The target is a stress-response A/B barrel domain-containing protein from Bacteria, with this sequence: MITHVVMMKFKPEVCDNDIDELEALLDGLPDKIDEIQSYDFGRDLVGSDRSYNFALVSVFANRDTLKHYQEHPAHQVVVKKLGGMCEHIAVVDYRNAPYRQQDENEPDPLKRNDLFRRP

The starting binder is a 64-residue minibinder: QSPAEREFARMAAELMAITKAILAGDPRARRELEEYIRKYGGSRFMVYFRRRVERAQRLLAAQQ

Every structure and every outcome below is computed, not measured: the effect of each sequence change is inferred from how a structure prediction model rates the interface.

Round one makes the substitution F8->T in the binder's first helix. Binding to the target after F8->T is predicted to be reduced, tentatively. In the baseline, F8 lies against the target's strand residues M1, Q37, S38 and V59. With T8 the model no longer settles on a reliable pose, so no new contacts can be read. Threonine is smaller, more polar and has no ring, which probably leaves this patch poorly filled. The baseline stays as it was.

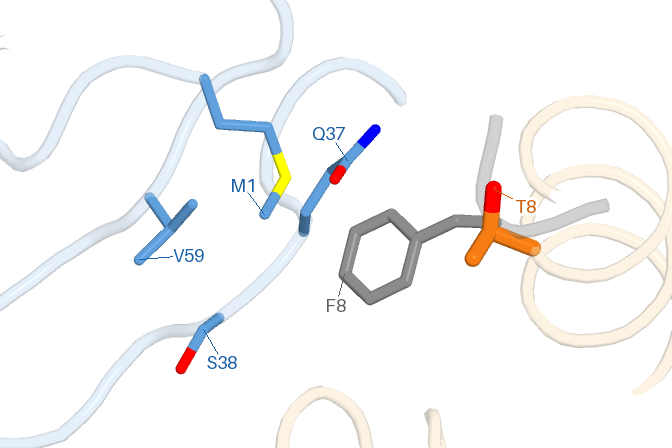
F8->T beside target residues M1, Q37, S38 and V59, with the old side chain in gray, the new one in orange and the target in blue. Here and below, any dashes link polar atoms that lie close in one sampled model; the text follows the consensus of the predictions, so the two can differ.

The next substitution is R52->G, in the binder's third helix. The way I see it, R52->G is a predicted loss for binding. R52 rests on the target's P30 and its side chain hydrogen-bonds to the backbone of Q37. Glycine has no side chain to do either job, and it also tends to loosen helices, a likely reason the predicted pose becomes unreliable. The baseline is kept.

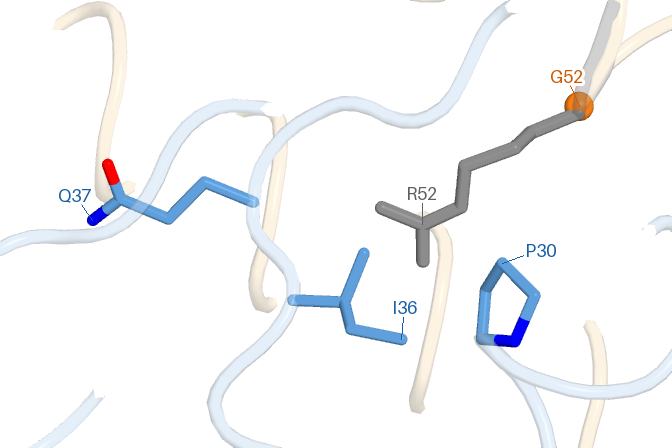
R52->G, laid onto the earlier design's pose, near target residues P30, I36 and Q37.

Round three tries R55->K, also in helix 3. The variant's predicted affinity for the target decreased. R55 does a lot in the baseline: its side chain hydrogen-bonds to the backbone of the target's D27, lies against that residue, and forms a salt bridge with D31. Lysine keeps the positive charge, but has fewer ways to hydrogen-bond than arginine, which may be why the model loses confidence in the pose. R55 stays.

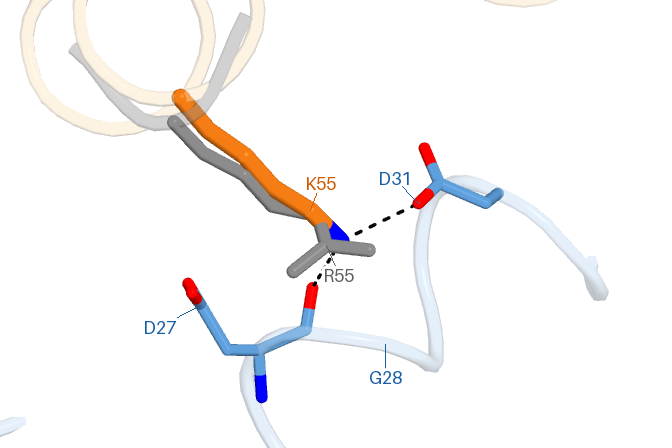
R55->K facing target residues D27, G28 and D31.

Back at position 8, the substitution is now F8->L. If the binder takes on F8->L, its engagement with the target will likely be impaired. Leucine is nonpolar, like phenylalanine, so it is a gentler test than threonine of what the M1, Q37, S38 and V59 patch needs. Still, no dependable pose emerges. Greasiness alone seems not to be enough here; the broad, flat ring probably matters too. The baseline keeps F8.

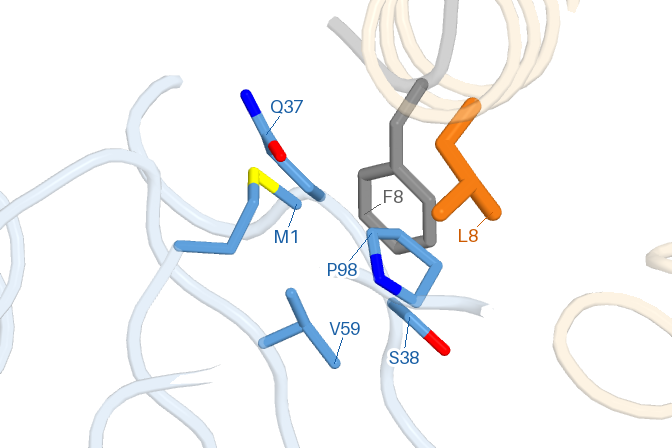
F8->L beside target residues M1, Q37, S38, V59 and P98.

Round five is R51->M in helix 3. The M51 form of the binder is predicted to grip the target less tightly. R51 forms salt bridges with the target's D27 and D40, hydrogen-bonds through its side chain to the backbone of F41, and lies against F41. Methionine is long and flexible but uncharged, so it cannot answer the two aspartates. That is a plausible reason for the unreliable pose, and the substitution is dropped.

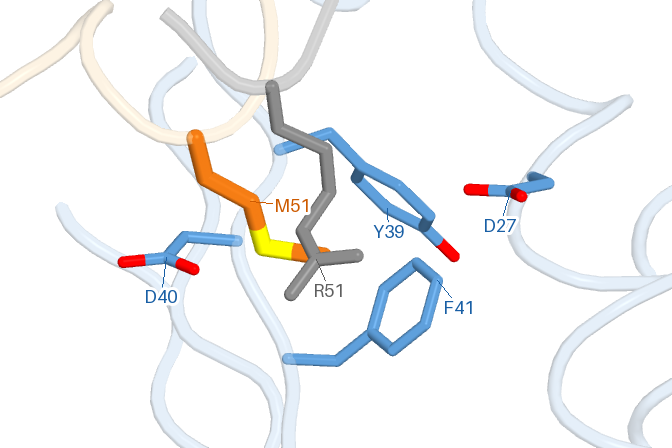
R51->M near target residues D27, Y39, D40 and F41.

Position 52 comes up again, this time as R52->Y. Binding to the target after R52->Y is predicted to be reduced, tentatively. The arginine's contact with P30 and its hydrogen bond to the backbone of Q37 are again what is at stake. Tyrosine offers a large ring in place of a slender, flexible chain, and the model finds no trustworthy pose for it. The bulk may simply be hard to fit here. The baseline stands.

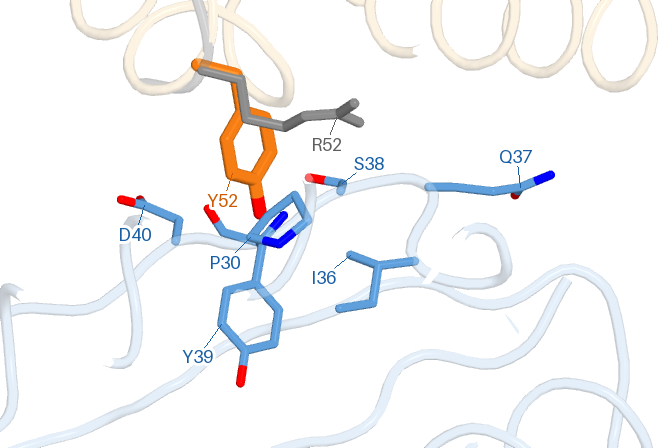
R52->Y, laid onto the earlier design's pose, near target residues P30, I36, Q37, S38, Y39 and D40.

Round seven makes a third substitution at the same position, R52->Q. The way I see it, R52->Q is a predicted gain for binding. Q52 sits lightly against the target's P30, Q37, S38 and Y39, and the arginine's hydrogen bond to Q37 is no longer seen. On contacts alone this looks like a step down, so they don't explain the gain. One possibility is that a neutral, polar, flexible side chain pays less to leave water than a charged one. Q52 joins the baseline.

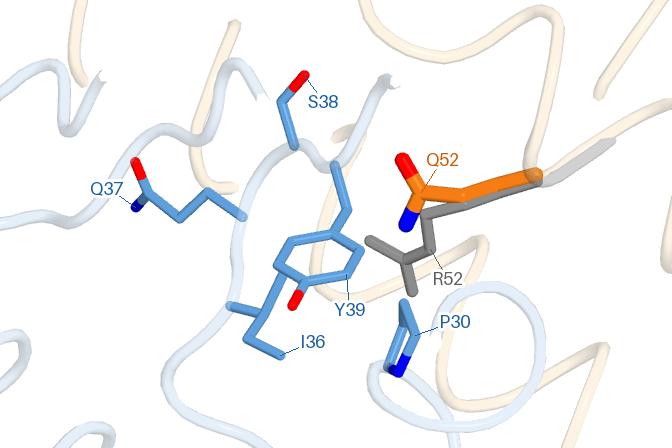
R52->Q near target residues P30, I36, Q37, S38 and Y39.

The following round replaces an aromatic residue in helix 3 with a polar one: F45->N. The variant's predicted affinity for the target increased by a wide margin. F45 lies against P98 and Y99 in a target loop. N45 keeps both contacts and adds a side-chain hydrogen bond to the backbone of Y99, which probably suits an exposed loop better than grease alone. Nearby, the binder's Y48 gains contact with S38 and V59, while E5 loses its packing against M1 and F8 its contact with S38. N45 is carried forward.

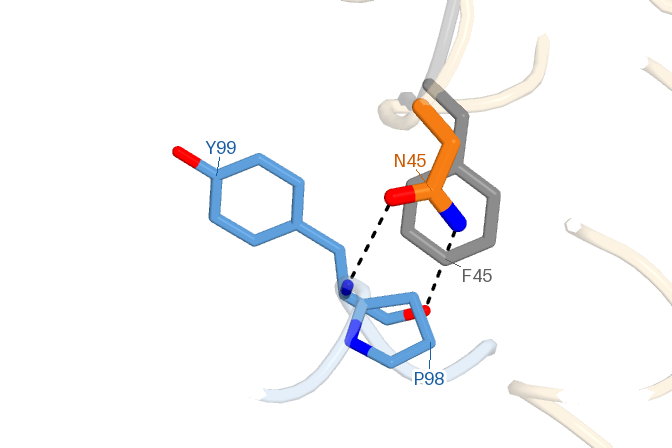
F45->N against target residues P98 and Y99.

Round nine turns to the start of helix 1 with A4->D. If the binder takes on A4->D, its engagement with the target will likely be badly impaired. A4 only grazes the target's P98, Y99 and R100, and D4 makes no steady contact at all. Elsewhere, E5 loses its hydrogen bond to the backbone of M1, and N45 loses both its hydrogen bond and its packing at Y99. A negative charge may sit poorly beside this partly nonpolar loop. The baseline keeps A4.

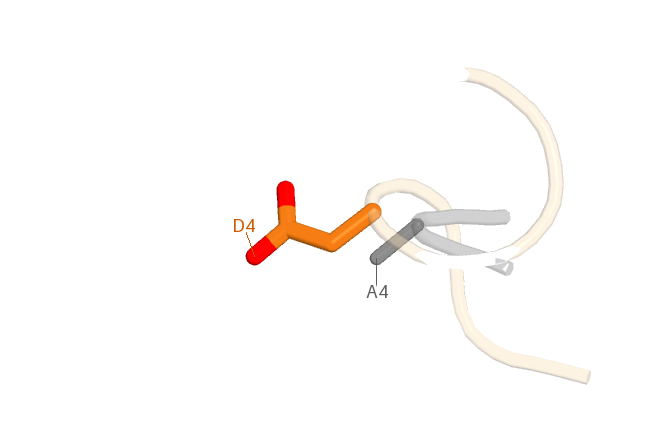
A4->D, with the old binder laid onto the new pose and no target residue close enough to be drawn.

Next comes R55->I. The I55 form of the binder is predicted to grip the target far less tightly. As before, R55 is bound up with D27 and D31 on the target. Isoleucine brings neither charge nor hydrogen-bonding ability to this acidic spot, and the model cannot place the complex with confidence. Since lysine also falls short here, charge looks necessary but not sufficient. R55 remains.

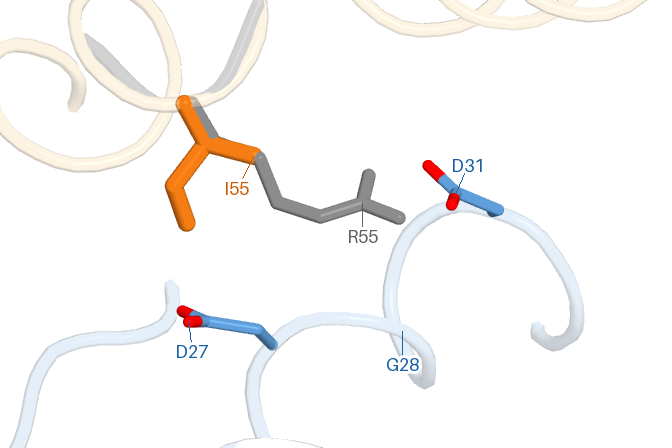
R55->I, laid onto the earlier design's pose, near target residues D27, G28 and D31.

The substitution in round eleven is Y48->Q, in the middle of helix 3. Binding to the target after Y48->Q is predicted to be sharply reduced, if tentatively. Y48's side chain lies against the target's S38, V59 and Y99, while its own backbone hydrogen-bonds to S38. Glutamine is polar and has no ring, so it probably covers that surface poorly, and no reliable pose results. The baseline is unchanged.

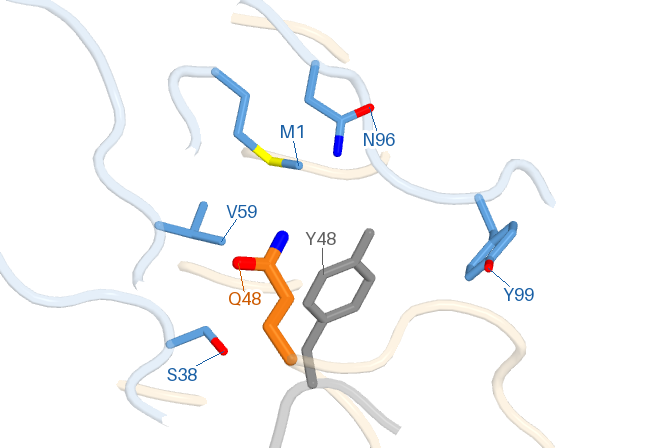
Y48->Q, laid onto the earlier design's pose, near target residues M1, S38, V59, N96 and Y99.

Round twelve trims a side chain near the end of helix 1: L23->A. The way I see it, L23->A is a large predicted loss for binding. L23 has one listed contact, packing against the target's D31, so the size of the drop is more than that contact would suggest. Alanine is much smaller and likely leaves a gap, but that is only a partial account. With the pose unreliable, nothing finer can be read, and L23 stays.

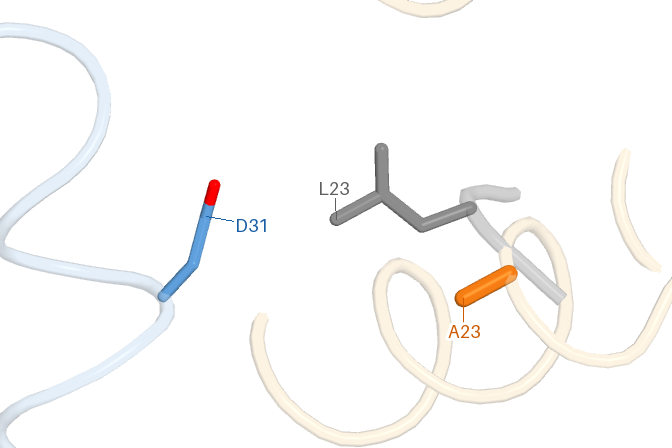
L23->A, laid onto the earlier design's pose, near target residue D31.

Now F8->Y, a substitution that keeps the ring and adds a hydroxyl group. The variant's predicted affinity for the target decreased greatly. In the current baseline, F8 lies against the target's M1, Q37, V59 and P98. Tyrosine differs by a single polar group, yet the model cannot settle on a pose. The likeliest reading is that the hydroxyl is unwelcome where the plain ring is buried. F8 holds its place.

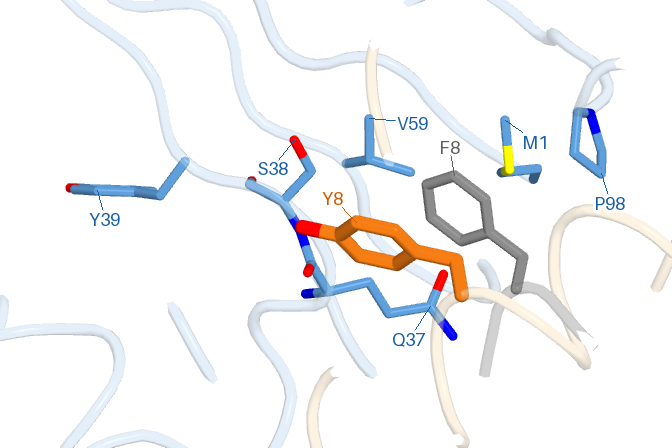
F8->Y, laid onto the earlier design's pose, near target residues M1, Q37, S38, Y39, V59 and P98.

Round fourteen swaps one positive charge for another in helix 1: K20->R. If the binder takes on K20->R, its engagement with the target will likely be enhanced. K20 forms a salt bridge with the target's D34. R20 keeps it and adds a side-chain hydrogen bond to the backbone of D31. Arginine can form more hydrogen bonds than lysine, which fits the extra contact and probably the gain. R20 enters the baseline.

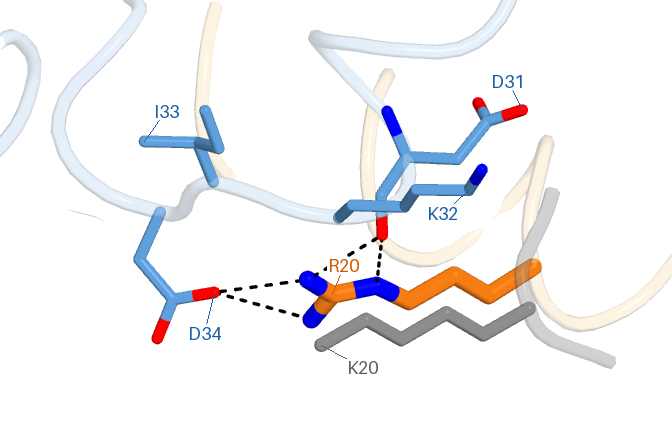
K20->R near target residues D31, K32, I33 and D34.

Position 55 is tested again with R55->Y. The Y55 form of the binder is predicted to grip the target far less tightly. Tyrosine is large and can hydrogen-bond, but it is normally uncharged, so it cannot replace the salt bridge to D31. No reliable pose appears, as with lysine and isoleucine. The shared lesson is probably that this acidic site wants arginine's charge and hydrogen bonding together. The baseline is kept.

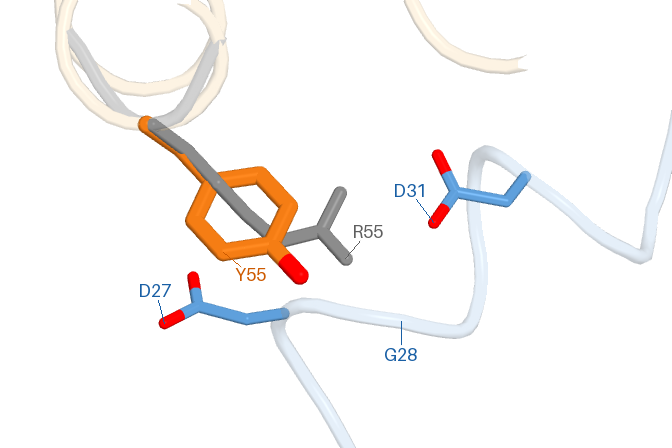
R55->Y, laid onto the earlier design's pose, near target residues D27, G28 and D31.

The next substitution is L23->N. Binding to the target after L23->N is predicted to be sharply reduced, again tentatively. N23 only skims D31, where leucine packed firmly. The change is also felt at a distance: E5 loses its hydrogen bond to the backbone of M1, and Y48 loses its packing against S38 and V59. Asparagine is polar and shorter in reach, so both greasiness and size are probably missed. L23 stays in the baseline.

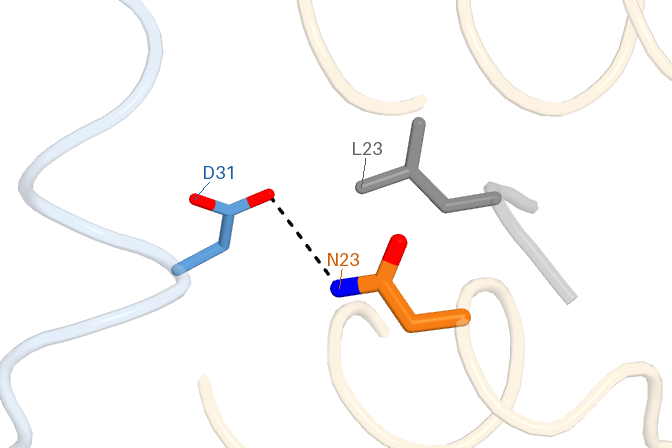
L23->N near target residue D31.

Round seventeen repeats A4->D, now in a baseline that carries R20. The way I see it, A4->D is again a large predicted loss for binding. This time D4 does find a partner, packing against the target's R100, whose charge is opposite. E5 also gains packing on M1, and the binder's F49 on S38. The contacts look richer, yet the prediction is much worse, so they don't explain it. A charge poorly suited to this spot remains a possibility. A4 is retained.

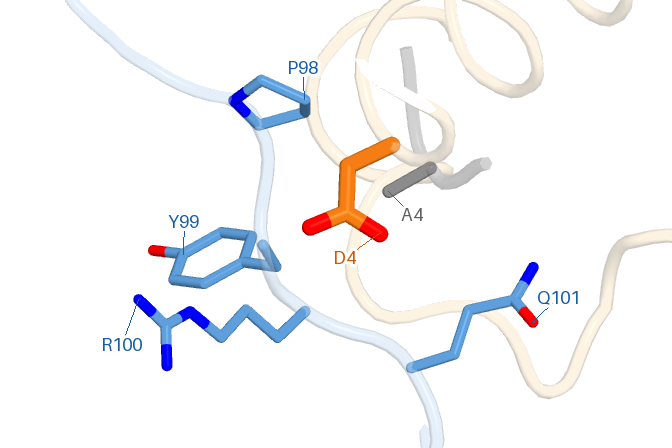
A4->D near target residues P98, Y99, R100 and Q101.

Round eighteen shortens the side chain at position 52 with Q52->N. The variant's predicted affinity for the target decreased greatly. Q52 touches P30, Q37, S38 and Y39 lightly; N52 reaches only P30 and Y39, and just as lightly. Asparagine has the same amide group on a shorter chain, so reach is the probable difference, though such faint contacts hardly account for so large a drop. Q52 stays.

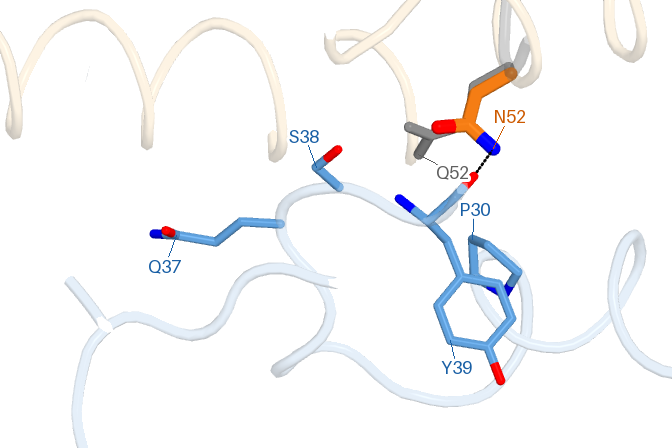
Q52->N near target residues P30, Q37, S38 and Y39.

Round nineteen is N45->L. If the binder takes on N45->L, its engagement with the target will likely be severely impaired. N45 packs against P98 and Y99 and hydrogen-bonds to the backbone of Y99. Leucine is similar in size but cannot form that bond, and the predicted pose becomes unreliable. Phenylalanine, also nonpolar, ranked well below asparagine here too, so the polar group is probably what counts. The baseline is unchanged.

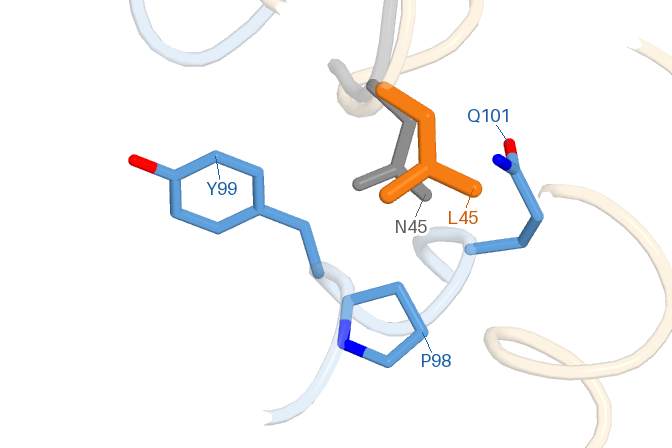
N45->L, laid onto the earlier design's pose, near target residues P98, Y99 and Q101.

The best design overall therefore carries K20->R, F45->N and R52->Q, and is predicted to bind far better than the starting one: QSPAEREFARMAAELMAITRAILAGDPRARRELEEYIRKYGGSRNMVYFRRQVERAQRLLAAQQ

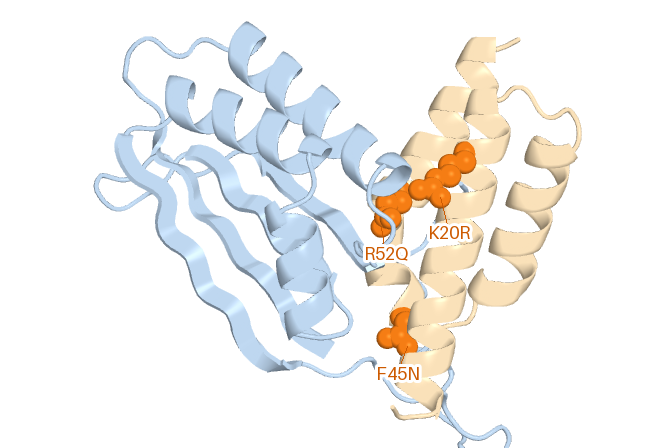
The whole final complex, with the target in pale blue, the binder in pale orange and the side chains that differ from the start as orange spheres.

What does this target want from a binder? The predictions favor a nonpolar aromatic ring at position 8, against M1, Q37, V59 and P98; threonine, leucine and tyrosine all fall short. They favor tyrosine over glutamine at 48, beside S38, V59 and Y99, and leucine at 23, where smaller or more polar replacements do badly.

Around the acidic stretch of D27, D31, D34 and D40, they favor arginine. At 55, lysine, isoleucine and tyrosine all lose; at 51, methionine does; at 20, arginine improves on lysine. Charge helps, and arginine's extra hydrogen bonding seems to help further.

At the P98 and Y99 loop, they favor asparagine at 45 over either nonpolar residue tried, and a small, uncharged alanine at 4 over aspartate. At 52, glutamine is preferred to arginine, glycine, tyrosine and asparagine, although the contacts give no clear reason. E5, A12, M16 and R44 also touch the target, but were never varied, so their importance is open.

The things to avoid, then, are polar groups at 8, lost bulk at 23, lost charge at 51 and 55, and a negative charge at 4. A longer list of contacts is no guarantee either: A4->D gained some and still fared much worse.